The surface this antibody Fv covers is mostly helical: a stretch bearing lysines, an arginine, glutamines and a leucine, beside a partly hydrophobic patch near the end of the chain. It belongs to a bacterial ParB-like nuclease domain-containing protein. All structures and binding effects described here are computed, and none has been measured.

Target: MLSEFQAKDIFRASTLPLLGISNIHVKRDIQKIQLGEKLSPLLLVRDSNNGKVIIADGYHRLCAITTVRLTLNS

Starting binder: VH: QVQLVQSGAEVKKPGASVKVSCKASGYTFTNYLIHWVRQAPGQGLEWMGWINPGNGKTNFAQIFQGRVTLTRDTSISTAYMDLNRLKSDDTAVYYCARGNLDEDNFRPFVMDVWGAGTTVTVSS VL: DIQMTQSPSSLSASVGDRVTITCQASQDIIDLLNWYQQQPGKAPKLLIYDASNLETGVPSRFSGSGSGTDFTFTISSLQPEDIGTYYCQQFFSLMTFGGGTKLEIK

A model of the two together, with the target as the first chain:
């Protein structure tokens, strides 16, 4: 089941870093957002044994969305 | 050979509208964004907006919202820029430029080929 | 909008000199910045894309570096045909050009 979360909460729960300019997929997804393209939803999997959330799909899209939101809010 | 050929110079009065054309050749028109950039005499470059010729989507710089309309005719590989309610400070050279939308060389916001420019003079 | 501050606004240099131009973004734009050259009476020409990548057919004396907010454009050995105005352009959010650097030959 997909749940909607705030980007900051997903990064915290997954312990994954915000990927930057070294990732071609993140940069590409930023530009697709600028073109008005819809990105696929995230797929999250609960890792109950470690108290974490695993991003099964959409990690680069989350990085792109988060990067764009931080820019717009600053 | 890839080129963007723009329409000729225009002289307009304040309050009028102008429509500048940009005809693409030597490449697949719908595989590239078309950007519009202007340059007032002695001034720098100012981005106005882009159009995606494949789907007709547009985006504009905030200062041009409501005054500029971008369109295209894919049957003749031509993009158009309409600017209305002209003022004397709209006097400028207007350029079109393309940005690549192909997945294997995706650079939509890198303006790799430019037209020669269209001079629009708005006399006061 | 993201503002681009380009320095210097003009400079004069001799053939063979190393020329350095800078752009500073009002916020982090990663490496989403291009450099263009505009020779007198001509349309702009792309030189550098994504901060550091040389466009095909552009001489290797041109280079770019930087990420985040601070970007540098360099001509390693100035040639007579390099006269013109140089612009940076961010594409992180919409498009914004720097104010330009007019380069003259002494």
């Amino acid at each position: 089941m997909l749940s909607e979360f705030q980007a900051k909460d997903i990064f915290r729960a997954s312990t994954l870093p915000l990927l930057g300019i070294s990732n071609i997929h993140v940069k590409r997804d930023i530009q697709k957002i600028q073109l008005g393209e819809k990105l696929s939803p995230l797929l999250l999997v609960r890792d109950s044994n470690n108290g974490k959330v695993i991003i099964a799909d959409g990690y680069h899209r989350l990085c792109a969305i988060t990067t764009v939101r931080l820019t717009l809010n600053s | 050979q890839v080129q963007l050929v723009q329409s000729g110079a225009e002289v307009k009065k304040p309050g009028a509208s102008v429509k500048v054309s940009c005809k693409a050749s030597g490449y697949t028109f719908t595989n590239y964004l078309i950007h519009w950039v202007r340059q007032a005499p002695g001034q720098g470059l100012e981005w106005m907006g882009w159009i995606n010729p494949g789907n007709g989507k547009t985006n504009f710089a905030q200062i041009f919202q409501g005054r500029v309309t971008l369109t295209r005719d894919t049957s003749i590989s031509t993009a158009y820029m309409d600017l209305n309610r002209l003022k004397s400070d709209d006097t400028a050279v207007y350029y079109c430029a393309r940005g690549n939308l192909d997945e294997d060389n995706f650079r939509p916001f890198v303006m790799d080929v430019w037209g020669a420019g269209t001079t629009v003079t708005v006399s006061s | 909008d993201i503002q681009m501050t380009q320095s210097p606004s003009s400079l004069s240099a001799s053939v063979g000199d190393r020329v350095t131009i800078t752009c500073q973004a009002s916020q982090d734009i990663i490496d989403l910045l291009n450099w263009y050259q505009q020779q007198p009476g001509k349309a702009p020409k792309l030189l550098i894309y994504d901060a550091s990548n040389l466009e095909t057919g552009v001489p290797s004396r041109f280079s770019g570096s930087g990420s985040g907010t601070d970007f540098t454009f360099t001509i390693s050995s100035l040639q007579p045909e390099d006269i013109g105005t140089y612009y940076c352009q961010q594409f992180f959010s919409l498009m914004t050009f720097g104010g330009g650097t007019k380069l003259e030959i002494k």

Numbering runs sequentially along each chain. Binder residues are marked heavy or light, and all others belong to the target. Each variant is built on the best design so far, the incumbent.

Can heavy Trp50 to Thr, heavy Phe106 to Gln and light Gln27 to Ser out-bind the incumbent? Both rings pack against target Leu35, the phenylalanine also meets Arg28, Gln31 and Lys32, and light Gln27 grazes Thr71. No, the variant is predicted to fall short. It finds no reliable placement, perhaps because Leu35 loses its aromatic cover.

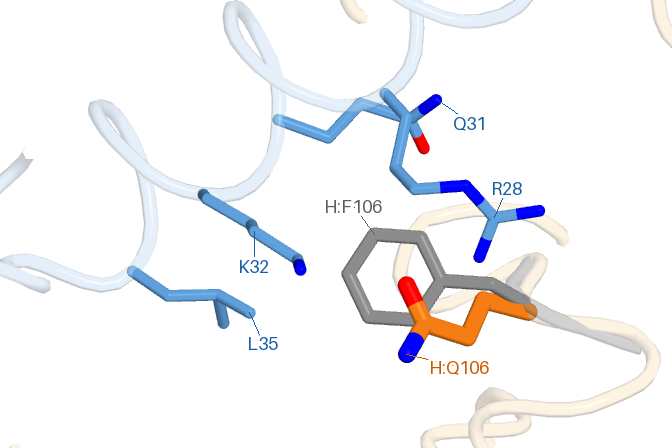
Heavy Phe106 to Gln, overlaid on the incumbent's pose, with the old side chain gray, the new orange, and target Arg28, Gln31, Lys32 and Leu35 blue. The close-ups each come from a single predicted structure, whose polar contacts are dashed; the text counts only contacts that most of the models share.

Heavy Leu33 to Ser, heavy Trp50 to Leu and light Ser93 to Gly: gain, loss or wash? Both heavy residues rest on target Leu35, while light Ser93 brushes Gln34 and Leu72. A predicted loss. The complex is uncertain, but smaller side chains plausibly leave Leu35 less enclosed.

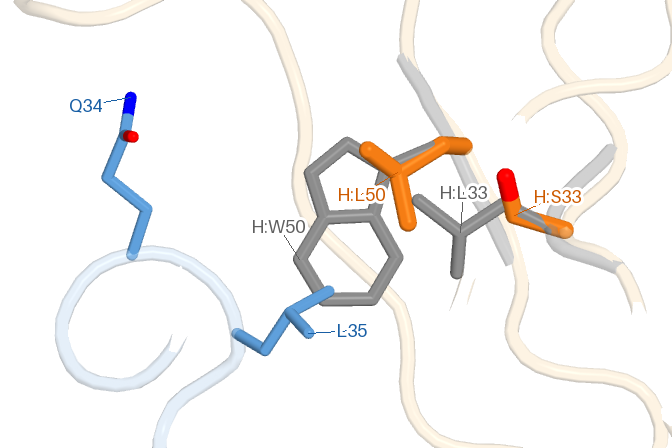
Heavy Trp50 to Leu and Leu33 to Ser, overlaid near target Gln34 and Leu35.

Does heavy Phe109 to Val with light Ile30 to Leu gain or lose affinity? The phenylalanine contacts target Gln31, Gln34 and Leu35, and the isoleucine meets Ile21. It loses predicted affinity. No dependable structure emerges, though valine may be too short to replace the ring.

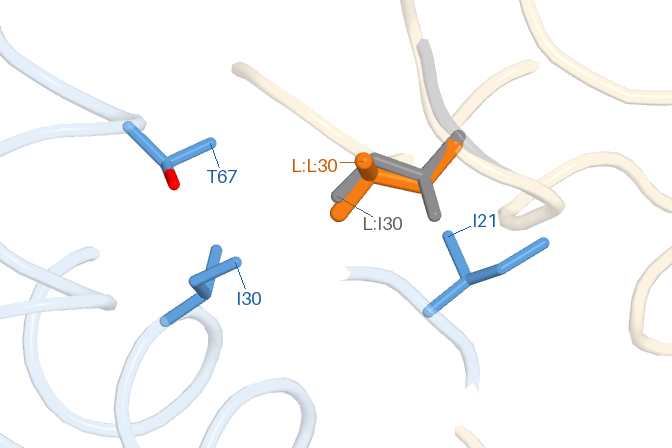
Light Ile30 to Leu, overlaid near target Ile21, Ile30 and Thr67.

Which way does affinity move with light Ser93 to Arg, replacing a residue that only skims target Gln34 and Leu72? Predicted affinity stays about level, so the incumbent remains. Arginine lies against Leu72, but that contact apparently adds little.

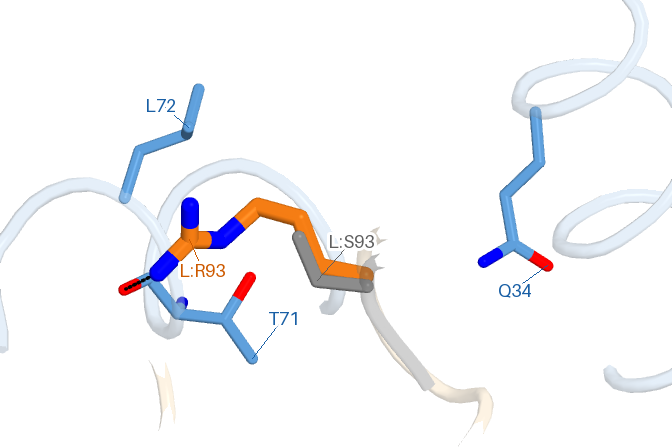
Light Ser93 to Arg beside target Gln34, Thr71 and Leu72.

True or false: heavy Glu103 to Lys with heavy Phe109 to Thr weakens binding? The glutamate forms salt bridges with target Arg28 and Lys32 and a backbone hydrogen bond to Arg28; the ring covers Gln31, Gln34 and Leu35. True, as modelled. The variant cannot be placed reliably, and both charge repulsion and lost packing could contribute.

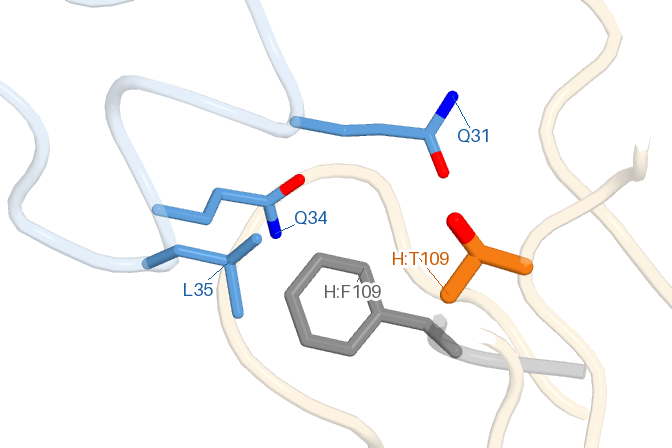
Heavy Phe109 to Thr, overlaid near target Gln31, Gln34 and Leu35.

Is binding better or worse with heavy Phe106 to Trp and light Phe92 to Leu? The first ring spans target Arg28, Gln31, Lys32 and Leu35; the second meets Thr67 and Thr71 while its backbone bonds to Gln34. Neither: predicted binding is about equal, and the swaps are dropped. Tryptophan hydrogen-bonds to Gln31, as light Gln27 does to Ser74. These gains may be offset, since leucine misses Thr67 and heavy Pro108 leaves Gln31.

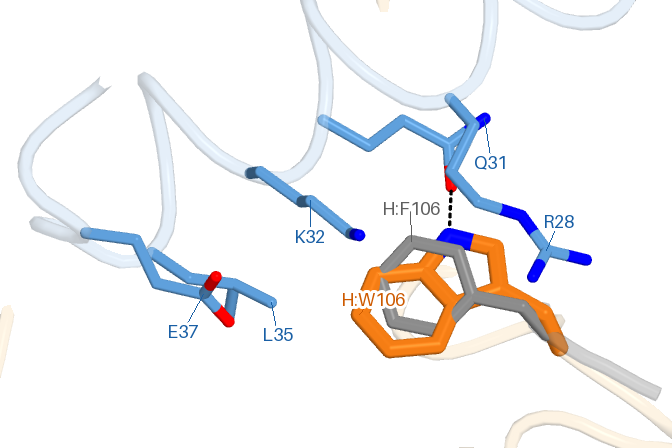
Heavy Phe106 to Trp among target Arg28, Gln31, Lys32 and Leu35.

Can light Glu55 to His with light Phe91 to Tyr out-bind the incumbent? The glutamate has no lasting contact, and the phenylalanine's backbone bonds to target Gln34. No, the prediction is a tie, and the incumbent stays. Tyrosine keeps that bond and adds packing against Gln31, to no evident benefit, while histidine stays disengaged.

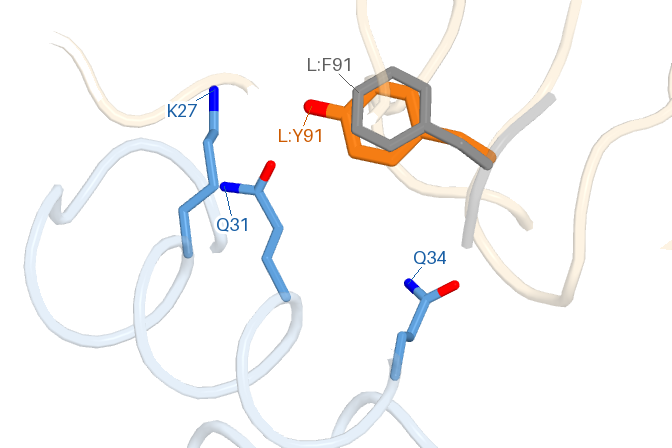
Light Phe91 to Tyr beside target Lys27, Gln31 and Gln34.

A quick check on heavy Phe109 to Met, replacing the ring against target Gln31, Gln34 and Leu35: gain, loss or wash? A computed loss, with no trustworthy pose. This lone swap suggests that hydrophobicity is not enough and the flat, rigid ring matters.

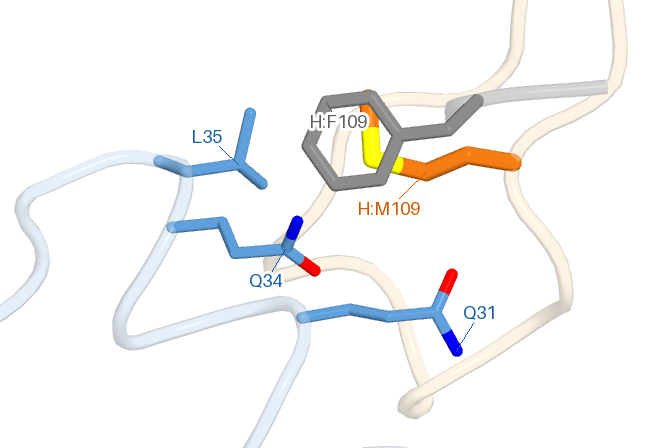
Heavy Phe109 to Met, overlaid near target Gln31, Gln34 and Leu35.

Does heavy Phe109 to Met gain or lose affinity when joined by light Gln27 to Val? The same ring goes, along with a glutamine that grazes target Thr71. It loses predicted affinity. Placement is again uncertain, and valine seems unable to compensate.

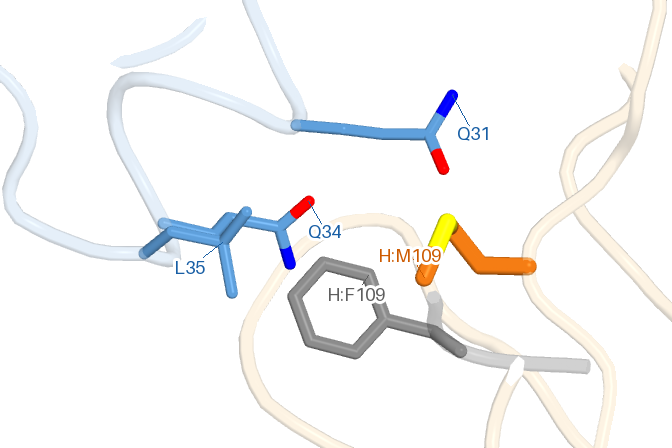
Heavy Phe109 to Met in this double swap, overlaid near target Gln31, Gln34 and Leu35.

Which direction does affinity take with light Phe92 to Gly? The ring leans on target Thr67 and Thr71, and the backbone bonds to Gln34. Upward, in the prediction, making this the incumbent. The backbone bond survives. Light Gln27 now bonds to the backbone of Leu72, light Ile30 reaches Leu72, and light Leu32 trades Lys27 for Ile21. Removing the side chain probably lets neighbouring residues settle onto the hydrophobic patch.

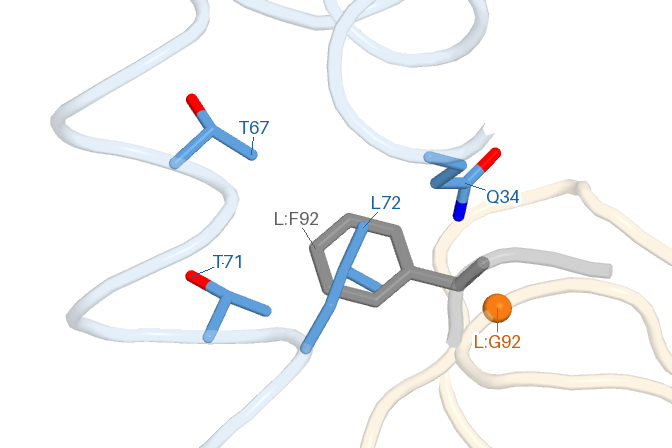
Light Phe92 to Gly beside target Gln34, Thr67, Thr71 and Leu72.

True or false: heavy Asp104 to Glu with heavy Phe106 to Leu loosens binding? The aspartate has no stable contact; the ring touches target Arg28, Gln31, Lys32 and Leu35. False: predicted binding tightens, and both swaps are kept. Leucine packs against Arg28 and Gln31 and adds a backbone hydrogen bond to Gln31, which heavy Phe109 stops touching. The glutamate stays unengaged. The new bond may help, but neither swap is tested alone.

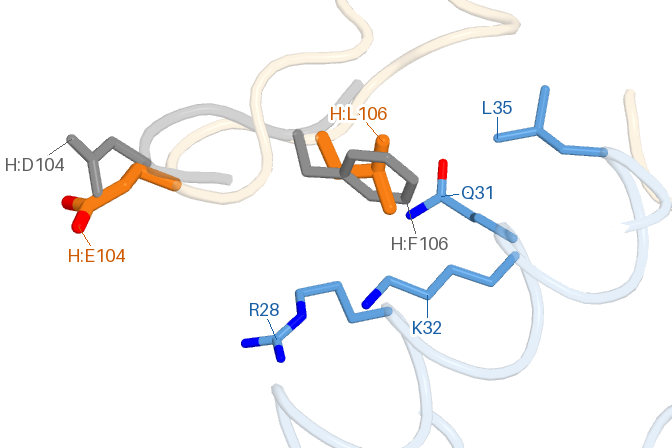
Heavy Phe106 to Leu and Asp104 to Glu, with target Arg28, Gln31, Lys32 and Leu35.

Do heavy Lys57 to Arg and light Ser93 to Arg leave binding better or worse? The lysine rests on target Gly36, and the serine skims Gln34, Leu72 and Asn73. Better, as computed, and both carry forward. Heavy Arg57 hydrogen-bonds to the backbone of Gly36, and light Arg93 to that of Leu72. The light swap tied earlier, so the gain may reflect its partner or its changed surroundings.

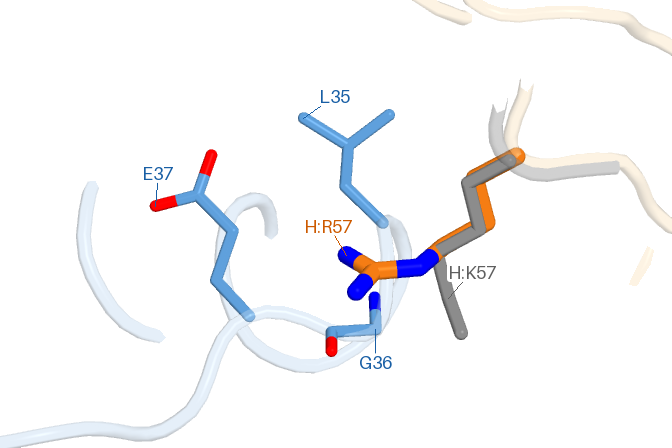
Heavy Lys57 to Arg beside target Leu35, Gly36 and Glu37.

Can heavy Arg57 to Ser with light Gly92 to Val beat the incumbent? The arginine bonds to target Gly36, and the glycine's backbone to Gln34. No, it is predicted to fall far short. The geometry is unresolved, but serine may lack reach, and branched valine may crowd the space glycine freed.

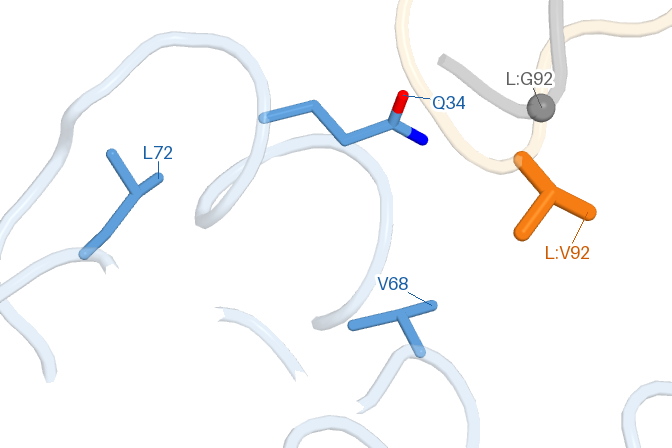
Light Gly92 to Val beside target Gln34, Val68 and Leu72.

Heavy Glu103 to Asp shortens the salt-bridge partner of target Arg28 and Lys32: gain, loss or wash? A large predicted loss, with no convincing complex. Because the charge is unchanged, reach probably matters: aspartate is one methylene shorter.

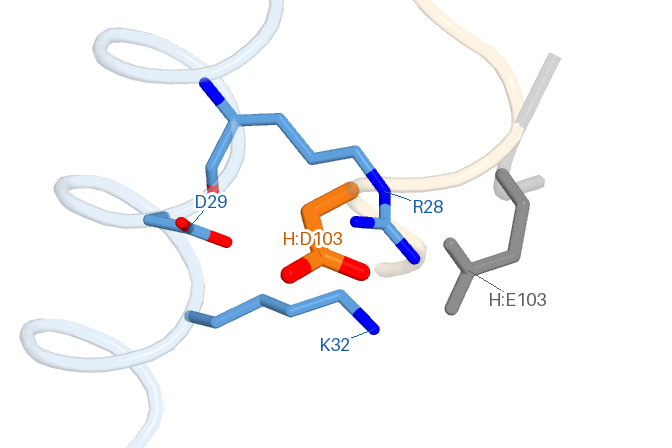
Heavy Glu103 to Asp, overlaid near target Arg28, Asp29 and Lys32.

Does heavy Leu101 to Tyr with heavy Pro108 to Leu gain or lose affinity? Both original residues touch target Leu35, and the proline also meets Gln31. Predicted affinity drops sharply. That packing persists, tyrosine hydrogen-bonds to Glu37, and the new leucine's backbone bonds to Gln31. However, heavy Glu103 loses its bridge to Lys32. That, or losing proline's rigidity, may outweigh the added bonds.

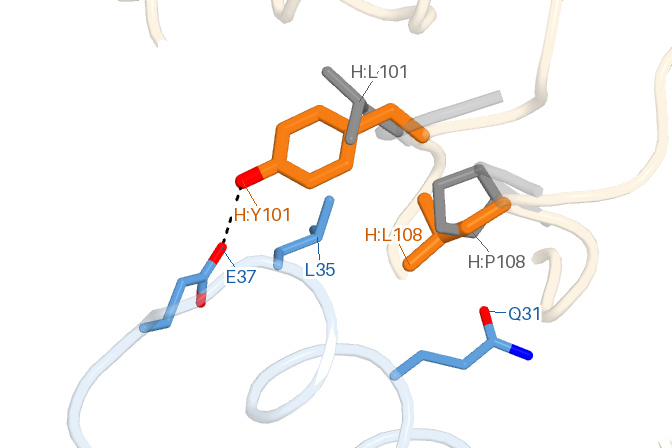
Heavy Pro108 to Leu and Leu101 to Tyr beside target Gln31, Leu35 and Glu37.

Where does affinity go with heavy Glu103 to Asp, heavy Leu106 to Asp and light Arg93 to Ile? The glutamate pairs with target Arg28 and Lys32, the leucine touches Arg28 and bonds to Gln31, and the arginine bonds to Leu72. Steeply downward, by prediction. No credible pose results. Shortening the glutamate could suffice, so the other swaps cannot be judged.

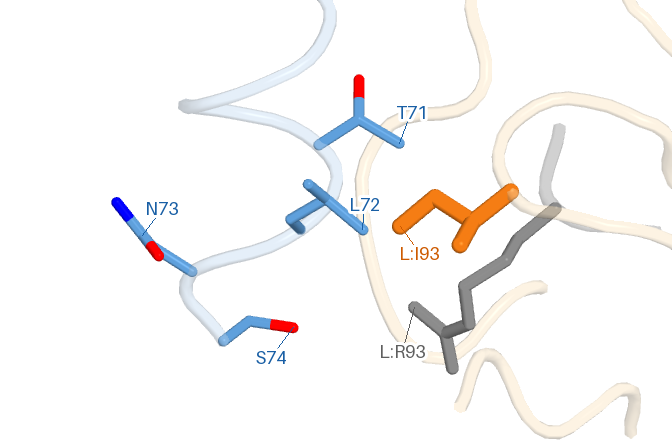
Light Arg93 to Ile beside target Thr71, Leu72, Asn73 and Ser74.

True or false: heavy Arg57 to Lys, light Ile30 to Leu and light Leu94 to Gly weaken binding? The arginine bonds to target Gly36, the isoleucine meets Ile21, Thr71 and Leu72, and light Leu94 has no persistent contact. False: modelled binding is tighter, and this becomes the incumbent. Lysine touches Gly36 without the hydrogen bond, light Leu30 keeps the same partners, and glycine gains none. These contacts do not explain the improvement.

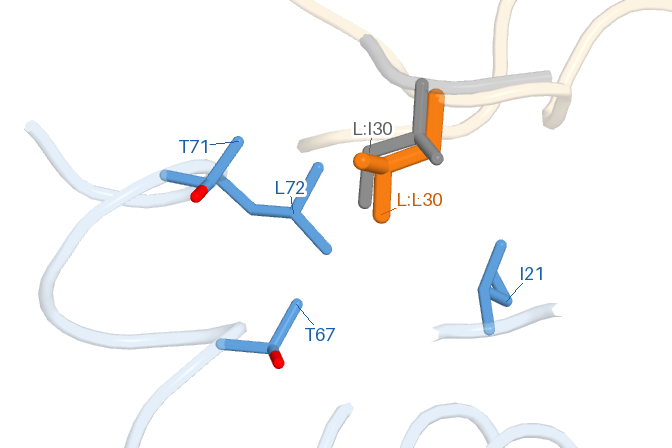
Light Ile30 to Leu among target Ile21, Thr67, Thr71 and Leu72.

Is binding better or worse after heavy Leu33 to Arg and heavy Phe109 to Tyr? Both original residues press on target Leu35, and the ring also on Gln34. Far worse, in the prediction. The arrangement is uncertain, but a charge and a hydroxyl may be costly to bury around a leucine.

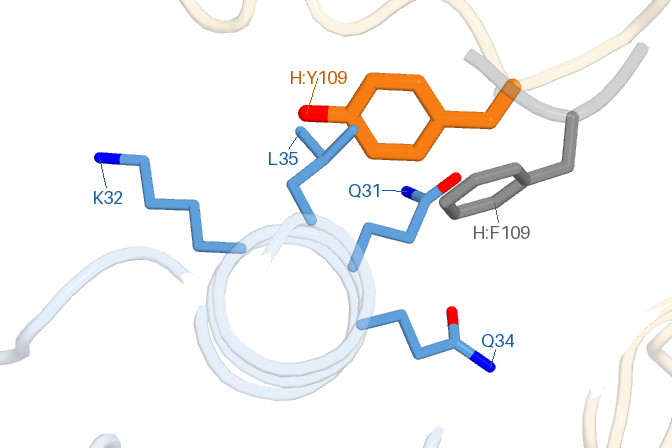
Heavy Phe109 to Tyr, overlaid near target Gln31, Lys32, Gln34 and Leu35.

The best design combines heavy Asp104 to Glu and Phe106 to Leu with light Ile30 to Leu, Phe92 to Gly, Ser93 to Arg and Leu94 to Gly. It is predicted to bind far better than the start, with moderate confidence in its interface.

Final binder: VH: QVQLVQSGAEVKKPGASVKVSCKASGYTFTNYLIHWVRQAPGQGLEWMGWINPGNGKTNFAQIFQGRVTLTRDTSISTAYMDLNRLKSDDTAVYYCARGNLDEENLRPFVMDVWGAGTTVTVSS VL: DIQMTQSPSSLSASVGDRVTITCQASQDILDLLNWYQQQPGKAPKLLIYDASNLETGVPSRFSGSGSGTDFTFTISSLQPEDIGTYYCQQFGRGMTFGGGTKLEIK

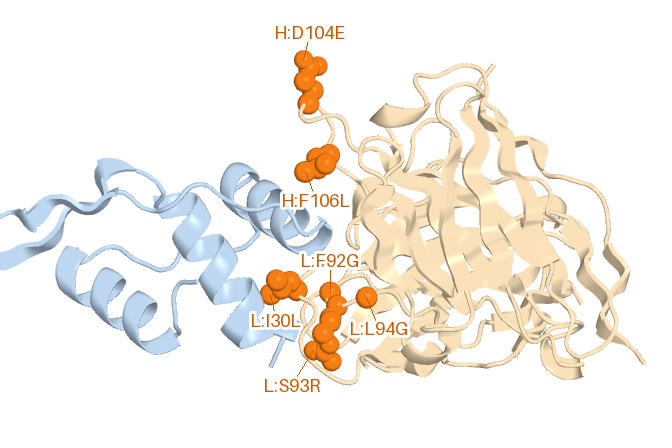
The final complex, with the target pale blue, the binder pale orange and changed side chains as orange spheres.

The predictions favor a nonpolar enclosure for target Leu35, built from heavy Leu33, Trp50, Leu101, Pro108 and Phe109. Nearby positive charges call for acids: heavy Glu103, at full length, for Lys32, and light Asp31 and Asp50, never varied here, for Lys27. Backbone hydrogen bonds link heavy Leu106 to Gln31, and light Phe91 and Gly92 to Gln34.

Around target Ile21 and Leu72, the predictions favor glycine at light 92, with aliphatic side chains at light 30 and 32. Long, basic residues appear to suit light 93 and heavy 57. The clearest things to avoid are removing the heavy Phe109 ring and shortening heavy Glu103, while the combined swaps also caution against shrinking the enclosure around Leu35 or making it polar.